We start with a nanobody of 116 residues, seated against a bacterial DUF4258 domain-containing protein.

The target's sequence: MEIIYRQHAIKRMHERGISEEEIEQAIASGAVIENYPNDTPFASALLLGMAGARAIHVVFADDFQDDIRIIITVYVPDCTIWNEDLKTRRQI

The starting nanobody: EVQLQASGGGLVQAGGSLRLSCAASRSISSFYLMGWYRQAPGKQRELVASITRRGYTYYPDSVKGRFAISRDNAENTVYLQMNSLKPEDTAVYYCNTIDFGRRKFWGQGTQVTVSS

This is the structural model for those sequences.
Amino acid sequence: MEIIYRQHAIKRMHERGISEEEIEQAIASGAVIENYPNDTPFASALLLGMAGARAIHVVFADDFQDDIRIIITVYVPDCTIWNEDLKTRRQI
Amino acid sequence: EVQLQASGGGLVQAGGSLRLSCAASRSISSFYLMGWYRQAPGKQRELVASITRRGYTYYPDSVKGRFAISRDNAENTVYLQMNSLKPEDTAVYYCNTIDFGRRKFWGQGTQVTVSS
């Protein structure tokens, strides 16, 4: 499966200091924690994974027809938004 | 330690072109992200071009189609080709790199002034 990066993802990678290799590592060892089945043109998902010693969130979509994974965005989870497990959102 | 030397700025008329260079003191293959920021007076510094180690590029809509980032590993240099320049491109331009230890390195700014 080929991995490609949306423009916004590359911007976030630069802003947050996240490499292509770290995203691949996070995907290989991580777990999907939310699904967005109504996203277009392809359903997307939020994945929690490890980039070295730090946790990252990766939003991706798969184009199964062309065998492509599209990286939509990436970030380090904000602990004011996410609980300690980095999988569930904090209640206000 | 890494030193980045940015050059190639200057005064140019609208519609003109400039090429900025950012020479690194060590091999640019040791960086996974390289890019250019700009800052105009009274504005926040903004990322205007980024290139990953594998060659994926980012440009904001304000410069897309006019600016092109590239790198030359043999010369340890990152370039920004700026075409069809507009007065709103007037800013100080900074090159920036990020190594595999997540350390960010900044060059000195180079002034670009685009007259109407």

Numbering runs sequentially along each chain, with no antibody scheme. The nanobody's Leu33, Tyr37, Leu47, Ser50, Asn96 and Ile98 gather around His14, on a target helix. CDR2 stretches from the target's Gln7 and Ile10 to its acidic Glu20, Glu21 and Glu24, while CDR1 covers the target loop from Gly17 to Ser19. All the structures and binding effects here are computed predictions, and none has been measured.

We begin with L33M in CDR1, where the leucine packs against the target's Met13 and His14. The modelled interaction gets stronger, and this design becomes the current lead. Methionine keeps both partners. The binder's Tyr32 adds a hydrogen bond to the backbone of target Ile18, and its Thr52 reaches target Ile10, though its Tyr37 leaves His14. A flexible, unbranched side chain may let the neighbours settle more closely.

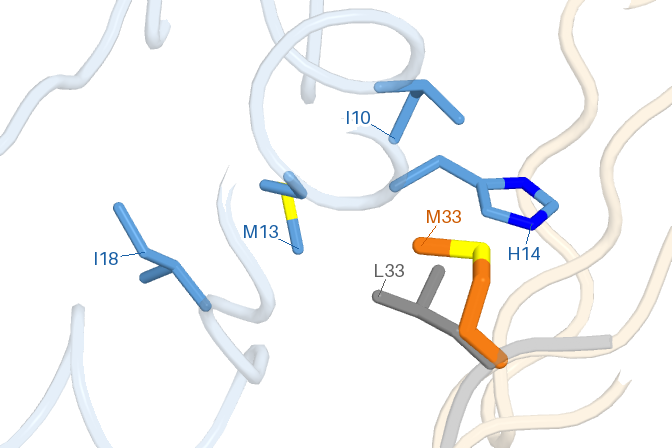
L33M beside target Ile10, Met13, His14 and Ile18, with the old side chain gray, the new one orange and the target's residues blue. Each close-up shows one of several predicted models, with close polar atoms joined by dashes; the description keeps to bonds found in a majority of the models.

Round two is S50Y, replacing a CDR2 serine that touches and hydrogen-bonds to the target's His14. The predicted effect is strongly negative. No reliable pose emerges, so we have no new contacts to read. A large ring probably cannot fit where the serine sits.

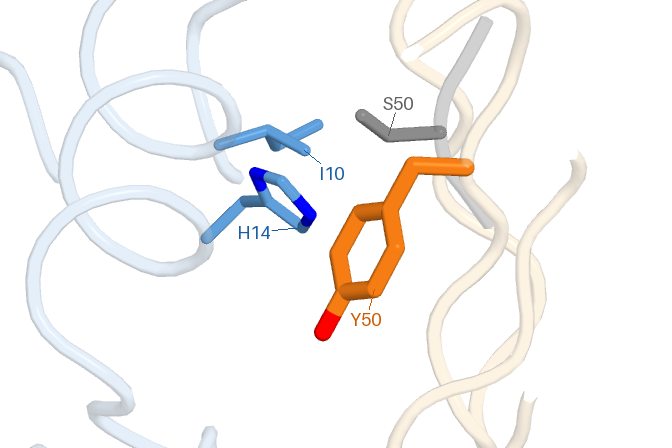
S50Y with target Ile10 and His14.

Next comes R54T. This binder arginine lies against target Glu20, bonds to it through its backbone and forms a salt bridge with target Glu24. Predicted binding hardly moves, so the arginine stays. Threonine still touches and hydrogen-bonds to Glu20, while the salt bridge and the backbone bond from binder Arg53 disappear. That charge pair seems dispensable, as solvent-exposed ones often are.

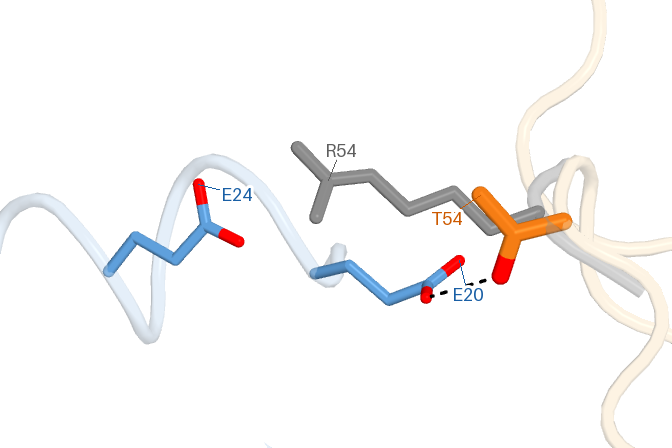
R54T with target Glu20 and Glu24.

Round four tries Y56L/Y58F. Binder Tyr56 hydrogen-bonds to the backbone of target Ile3 and rests on Ile4, Tyr5 and Ile10, while binder Tyr58 covers target Gln7, Ile10 and Lys11. The modelled interaction is about the same, and the current lead stands. Leucine gives up Ile3 and Ile4, keeps Tyr5 and Ile10, and reaches target Glu20. Phenylalanine retains the tyrosine's partners, which suggests that neither hydroxyl is essential.

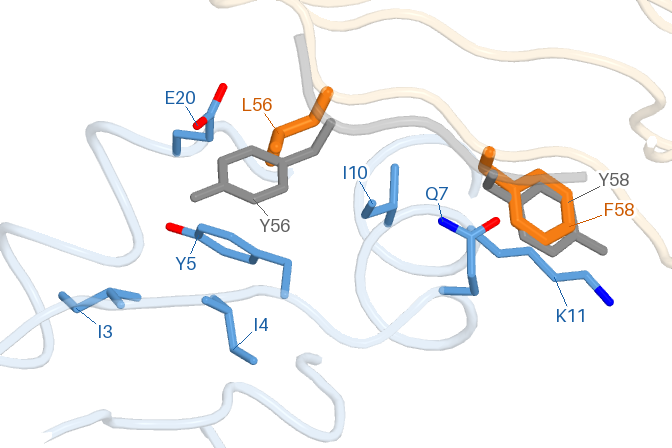
Y56L/Y58F with target Ile3, Ile4, Tyr5, Gln7, Ile10, Lys11 and Glu20.

Now take Y59S, at a binder residue whose backbone hydrogen-bonds to target Gln7. The predicted effect is neutral, and we keep the tyrosine. Serine makes the same bond, presumably because a main-chain contact asks little of the side chain.

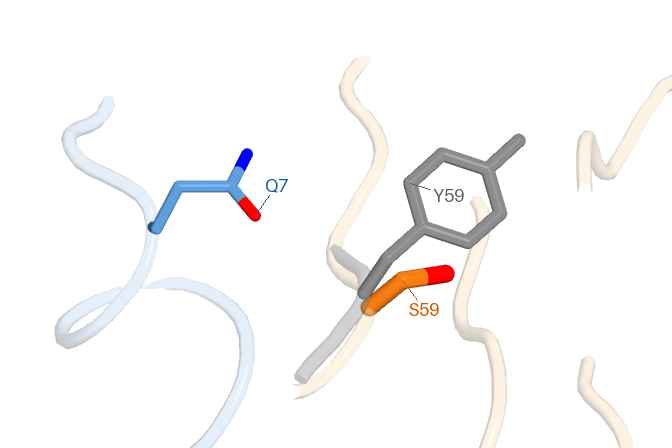
Y59S with target Gln7.

Y59L replaces that same tyrosine, with its backbone bond to target Gln7, by a branched hydrophobic residue. It is expected neither to help nor to hurt, and is set aside. Leucine preserves the bond, although binder Thr57 loses its own to Gln7. The ring at position 59 appears to contribute little.

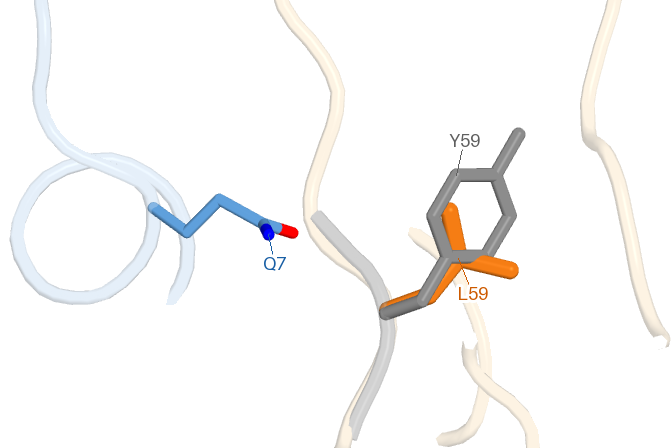
Y59L with target Gln7.

Round seven combines S50G/R53F. Binder Ser50 bonds to target His14, and binder Arg53 has a salt bridge to target Glu21 and a backbone bond to Glu20. The modelled interaction gets much weaker. Glycine scarcely reaches His14, and binder Asn96 loses its hydrogen bond to that histidine too. Phenylalanine keeps the backbone bond but cannot form the salt bridge. Loosening the grip on His14 is a plausible cause, though we cannot separate the two mutations.

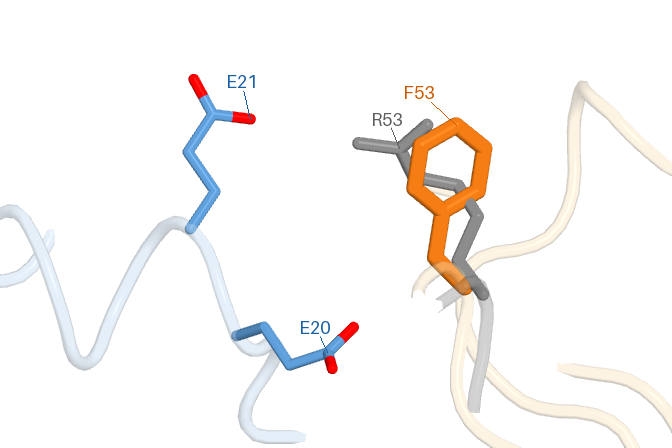
The R53F mutation with target Glu20 and Glu21.

In CDR3, G101A changes a glycine that has no persistent contact with the target. Predicted binding stays level, and the glycine remains. Alanine finds no lasting partner either, so the extra methyl group seems simply to be tolerated.

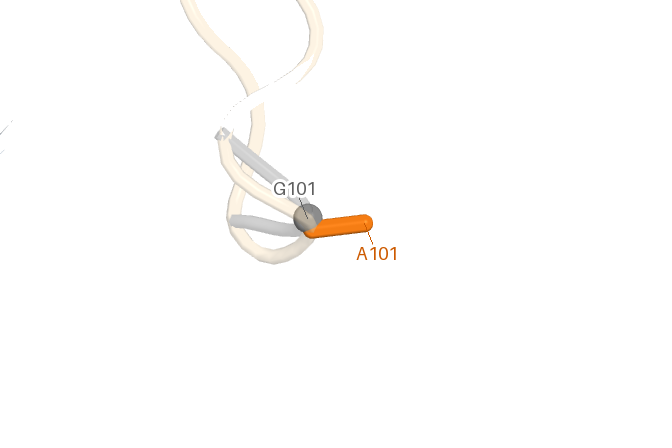
G101A, with no target residue near enough to draw.

With Y56W/Y58I we return to the binder's tyrosines, the first lying on target Ile3 through Tyr5 and Ile10, the second on Gln7, Ile10 and Lys11. The pair is expected to hurt badly, and the complex cannot be placed with confidence. Tryptophan may be too bulky, or isoleucine may be a poor substitute for a flat ring against the helix.

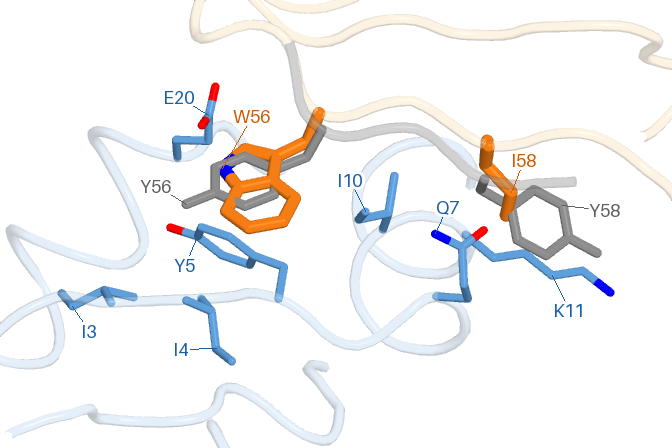
Y56W/Y58I with target Ile3, Ile4, Tyr5, Gln7, Ile10, Lys11 and Glu20.

Round ten is Y32A. This CDR1 tyrosine covers the target's Gly17, Ile18 and Ser19 and hydrogen-bonds to the backbone of the first two. The modelled interaction is essentially unchanged, so the current lead holds. Alanine touches only Ser19, but the binder's Ile98 now meets Gly17 and its Phe100 meets Ser19. CDR3 may be making up for the missing ring.

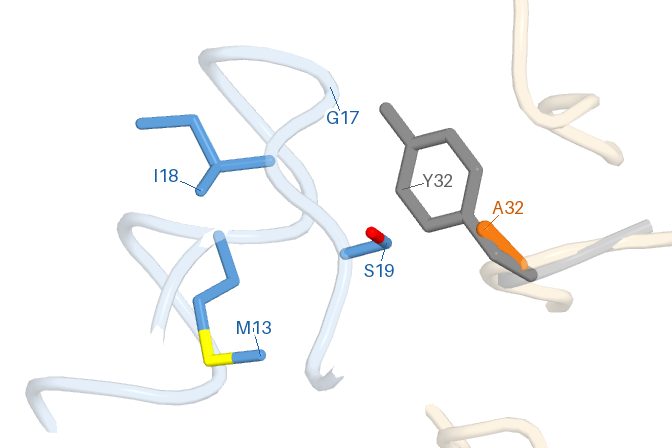
Y32A with target Met13, Gly17, Ile18 and Ser19.

S50T/Y56S alters both the binder serine on target His14 and the binder tyrosine on target Ile3, Ile4, Tyr5 and Ile10. Here the predicted effect is sharply negative. Threonine keeps the serine's contacts, while the new Ser56 touches only Ile10, and binder Thr52 slips off that residue. Lost packing at position 56 could be responsible, but so could an extra methyl group crowding position 50.

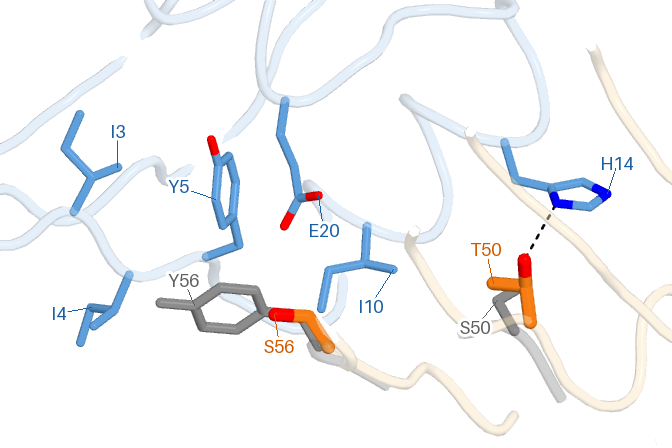
S50T/Y56S with target Ile3, Ile4, Tyr5, Ile10, His14 and Glu20.

Then comes T57V, at a CDR2 threonine that bonds to target Gln7 through its backbone. We see no real change in predicted binding, and the threonine stays. Valine maintains the bond, while binder Thr52 loses touch with target Ile10. The threonine's hydroxyl looks unnecessary.

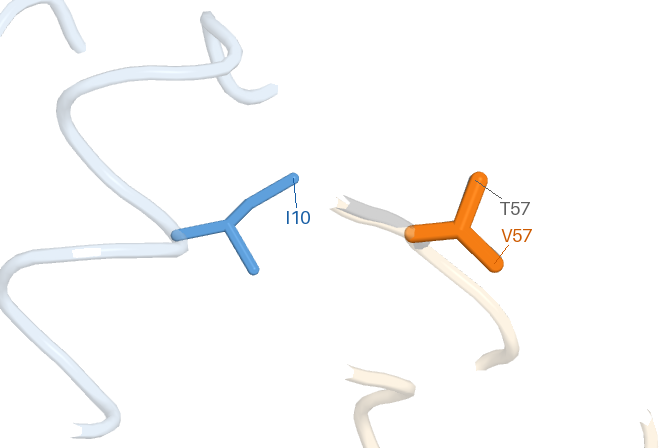
T57V with target Ile10.

Round thirteen pairs Y56N/F100Y. Binder Tyr56 has its hydrogen bond to target Ile3 and its packing on Ile4, Tyr5 and Ile10, and binder Phe100 leans on target Glu21. The modelled interaction gets stronger, and both mutations join Met33 in the current lead. Asparagine lets go of Ile3 and Ile4, holds Tyr5 and Ile10, and hydrogen-bonds to target Glu20. Tyr100 stays against Glu21 and adds a hydrogen bond to it. Meanwhile, binder Arg53 loses its links to both glutamates. Amide and hydroxyl donors suit carboxylates, which may explain the gain, but neither mutation can take the credit alone.

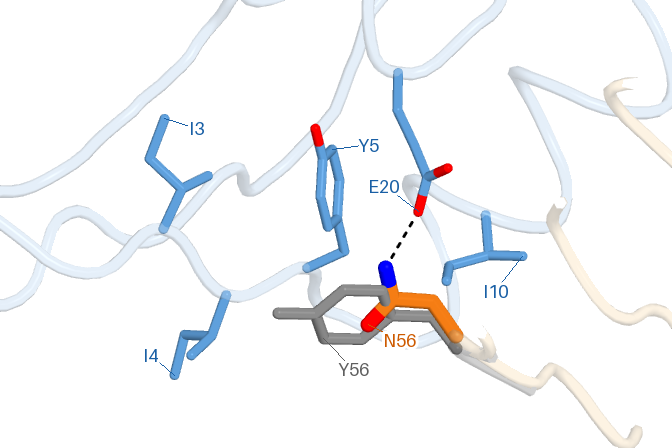
The Y56N mutation with target Ile3, Ile4, Tyr5, Ile10 and Glu20.

On this background, T57H revisits the binder threonine and its backbone bond to target Gln7. The predicted effect is negligible, and the mutation is left behind. Histidine makes the same bond, just as valine does, so the main chain appears to do the work.

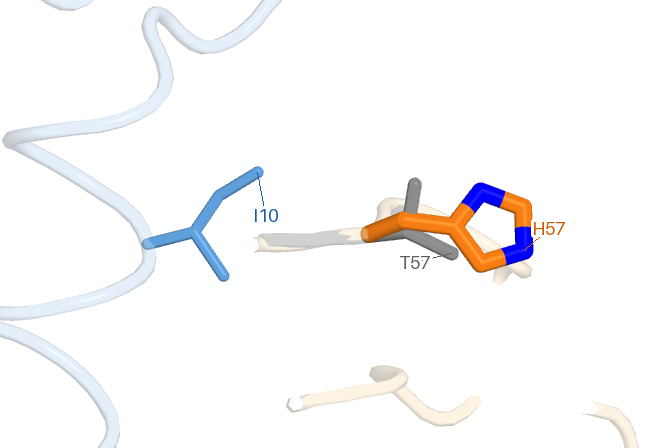
T57H with target Ile10.

Next is S50N/Y58Q, changing the binder serine bonded to target His14 and the binder ring lying over target Gln7, Ile10 and Lys11. These mutations are expected to hurt severely, and they yield no trustworthy pose. Asparagine may not fit the serine's place, and glutamine lacks an aromatic face. Either could unseat the nanobody.

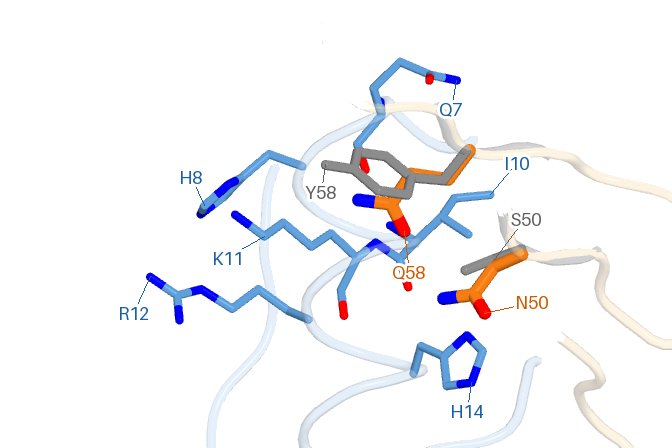
S50N/Y58Q laid onto the earlier design's pose, with target Gln7, His8, Ile10, Lys11, Arg12 and His14.

Round sixteen tries M33N/M34V in CDR1. Binder Met33 packs against target Met13 and His14, whereas binder Met34 only grazes His14. The modelled interaction gets weaker, so both methionines stay. Asn33 still touches His14 but trades packing on Met13 for a hydrogen bond to its backbone, and Val34 remains marginal. The binder's Thr52 and Tyr100 also lose packing on target Ile10 and Glu21, respectively. Position 33 probably prefers a hydrophobic side chain, although the valine could contribute by disturbing the nanobody's core.

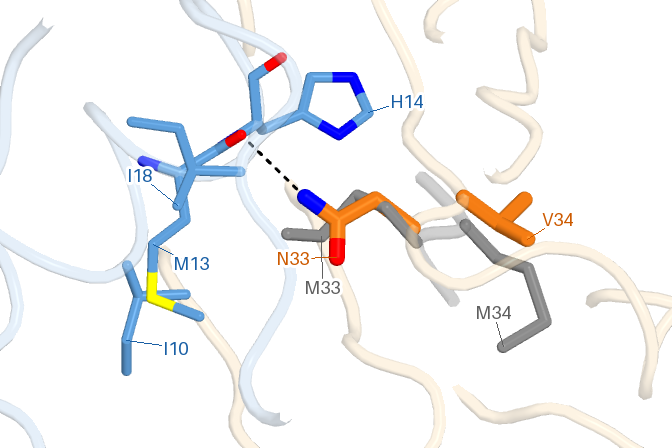
M33N/M34V with target Ile10, Met13, His14 and Ile18.

N96L/R102V takes us to CDR3. Binder Asn96 hydrogen-bonds to target His14, while binder Arg102 forms a salt bridge with target Glu22 and rests against the target's Arg54 despite their like charges. The predicted effect is heavily negative, and the current lead is unchanged. Leucine makes little contact with His14, and valine touches target Gly17 instead of the arginine's partners. Binder Tyr37 picks up a hydrogen bond to His14, but this apparently cannot offset the loss of one or both original polar contacts.

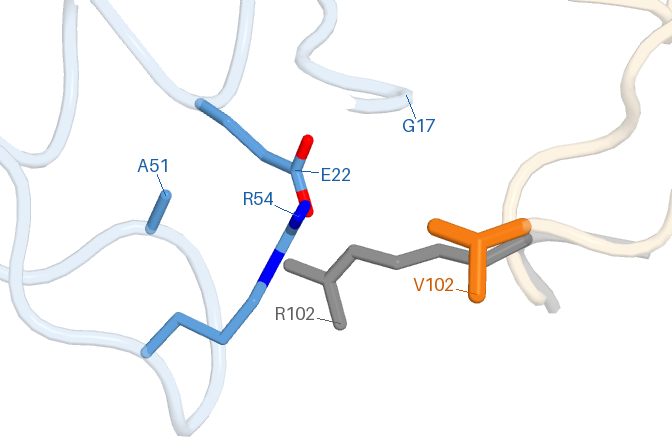
The R102V mutation with target Gly17, Glu22, Ala51 and Arg54.

The best design overall therefore carries L33M/Y56N/F100Y. Its modelled interaction is much stronger than that of the start, and its interface is predicted with confidence.

Its sequence: EVQLQASGGGLVQAGGSLRLSCAASRSISSFYMMGWYRQAPGKQRELVASITRRGNTYYPDSVKGRFAISRDNAENTVYLQMNSLKPEDTAVYYCNTIDYGRRKFWGQGTQVTVSS

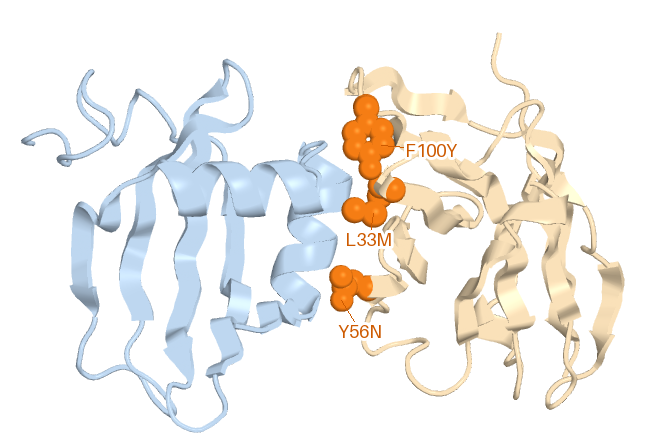
The whole final complex, with the target pale blue, the binder pale orange and the side chains that differ from the start as orange spheres.

So what does this target want? The predictions favor a close fit around its His14, with a small serine at binder position 50, a hydrogen-bonding asparagine at 96, and a flexible, hydrophobic methionine at 33 that also covers target Met13. Every design that replaces Ser50 fares much worse in the models, though only tyrosine is tested alone.

Along the same helix, they favor an aromatic ring at binder position 58, over target Gln7, Ile10 and Lys11. At binder position 56, a medium-sized side chain reaching target Tyr5, Ile10 and Glu20 can replace tyrosine. On the acidic patch, the preferred combination is binder Asn56 and Tyr100 donating hydrogen bonds to target Glu20 and Glu21, with binder Arg102 kept beside target Glu22.

There is more latitude at binder positions 57 and 59, which bond through their backbones, and the substitutions tried at 32, 54 and 101 make little predicted difference. Above all, the predictions argue against bulk at position 50. More tentatively, since these mutations come in pairs, they argue against a polar residue at 33, tryptophan or serine at 56, losing the ring at 58, and hydrophobic replacements for the binder's Asn96 and Arg102.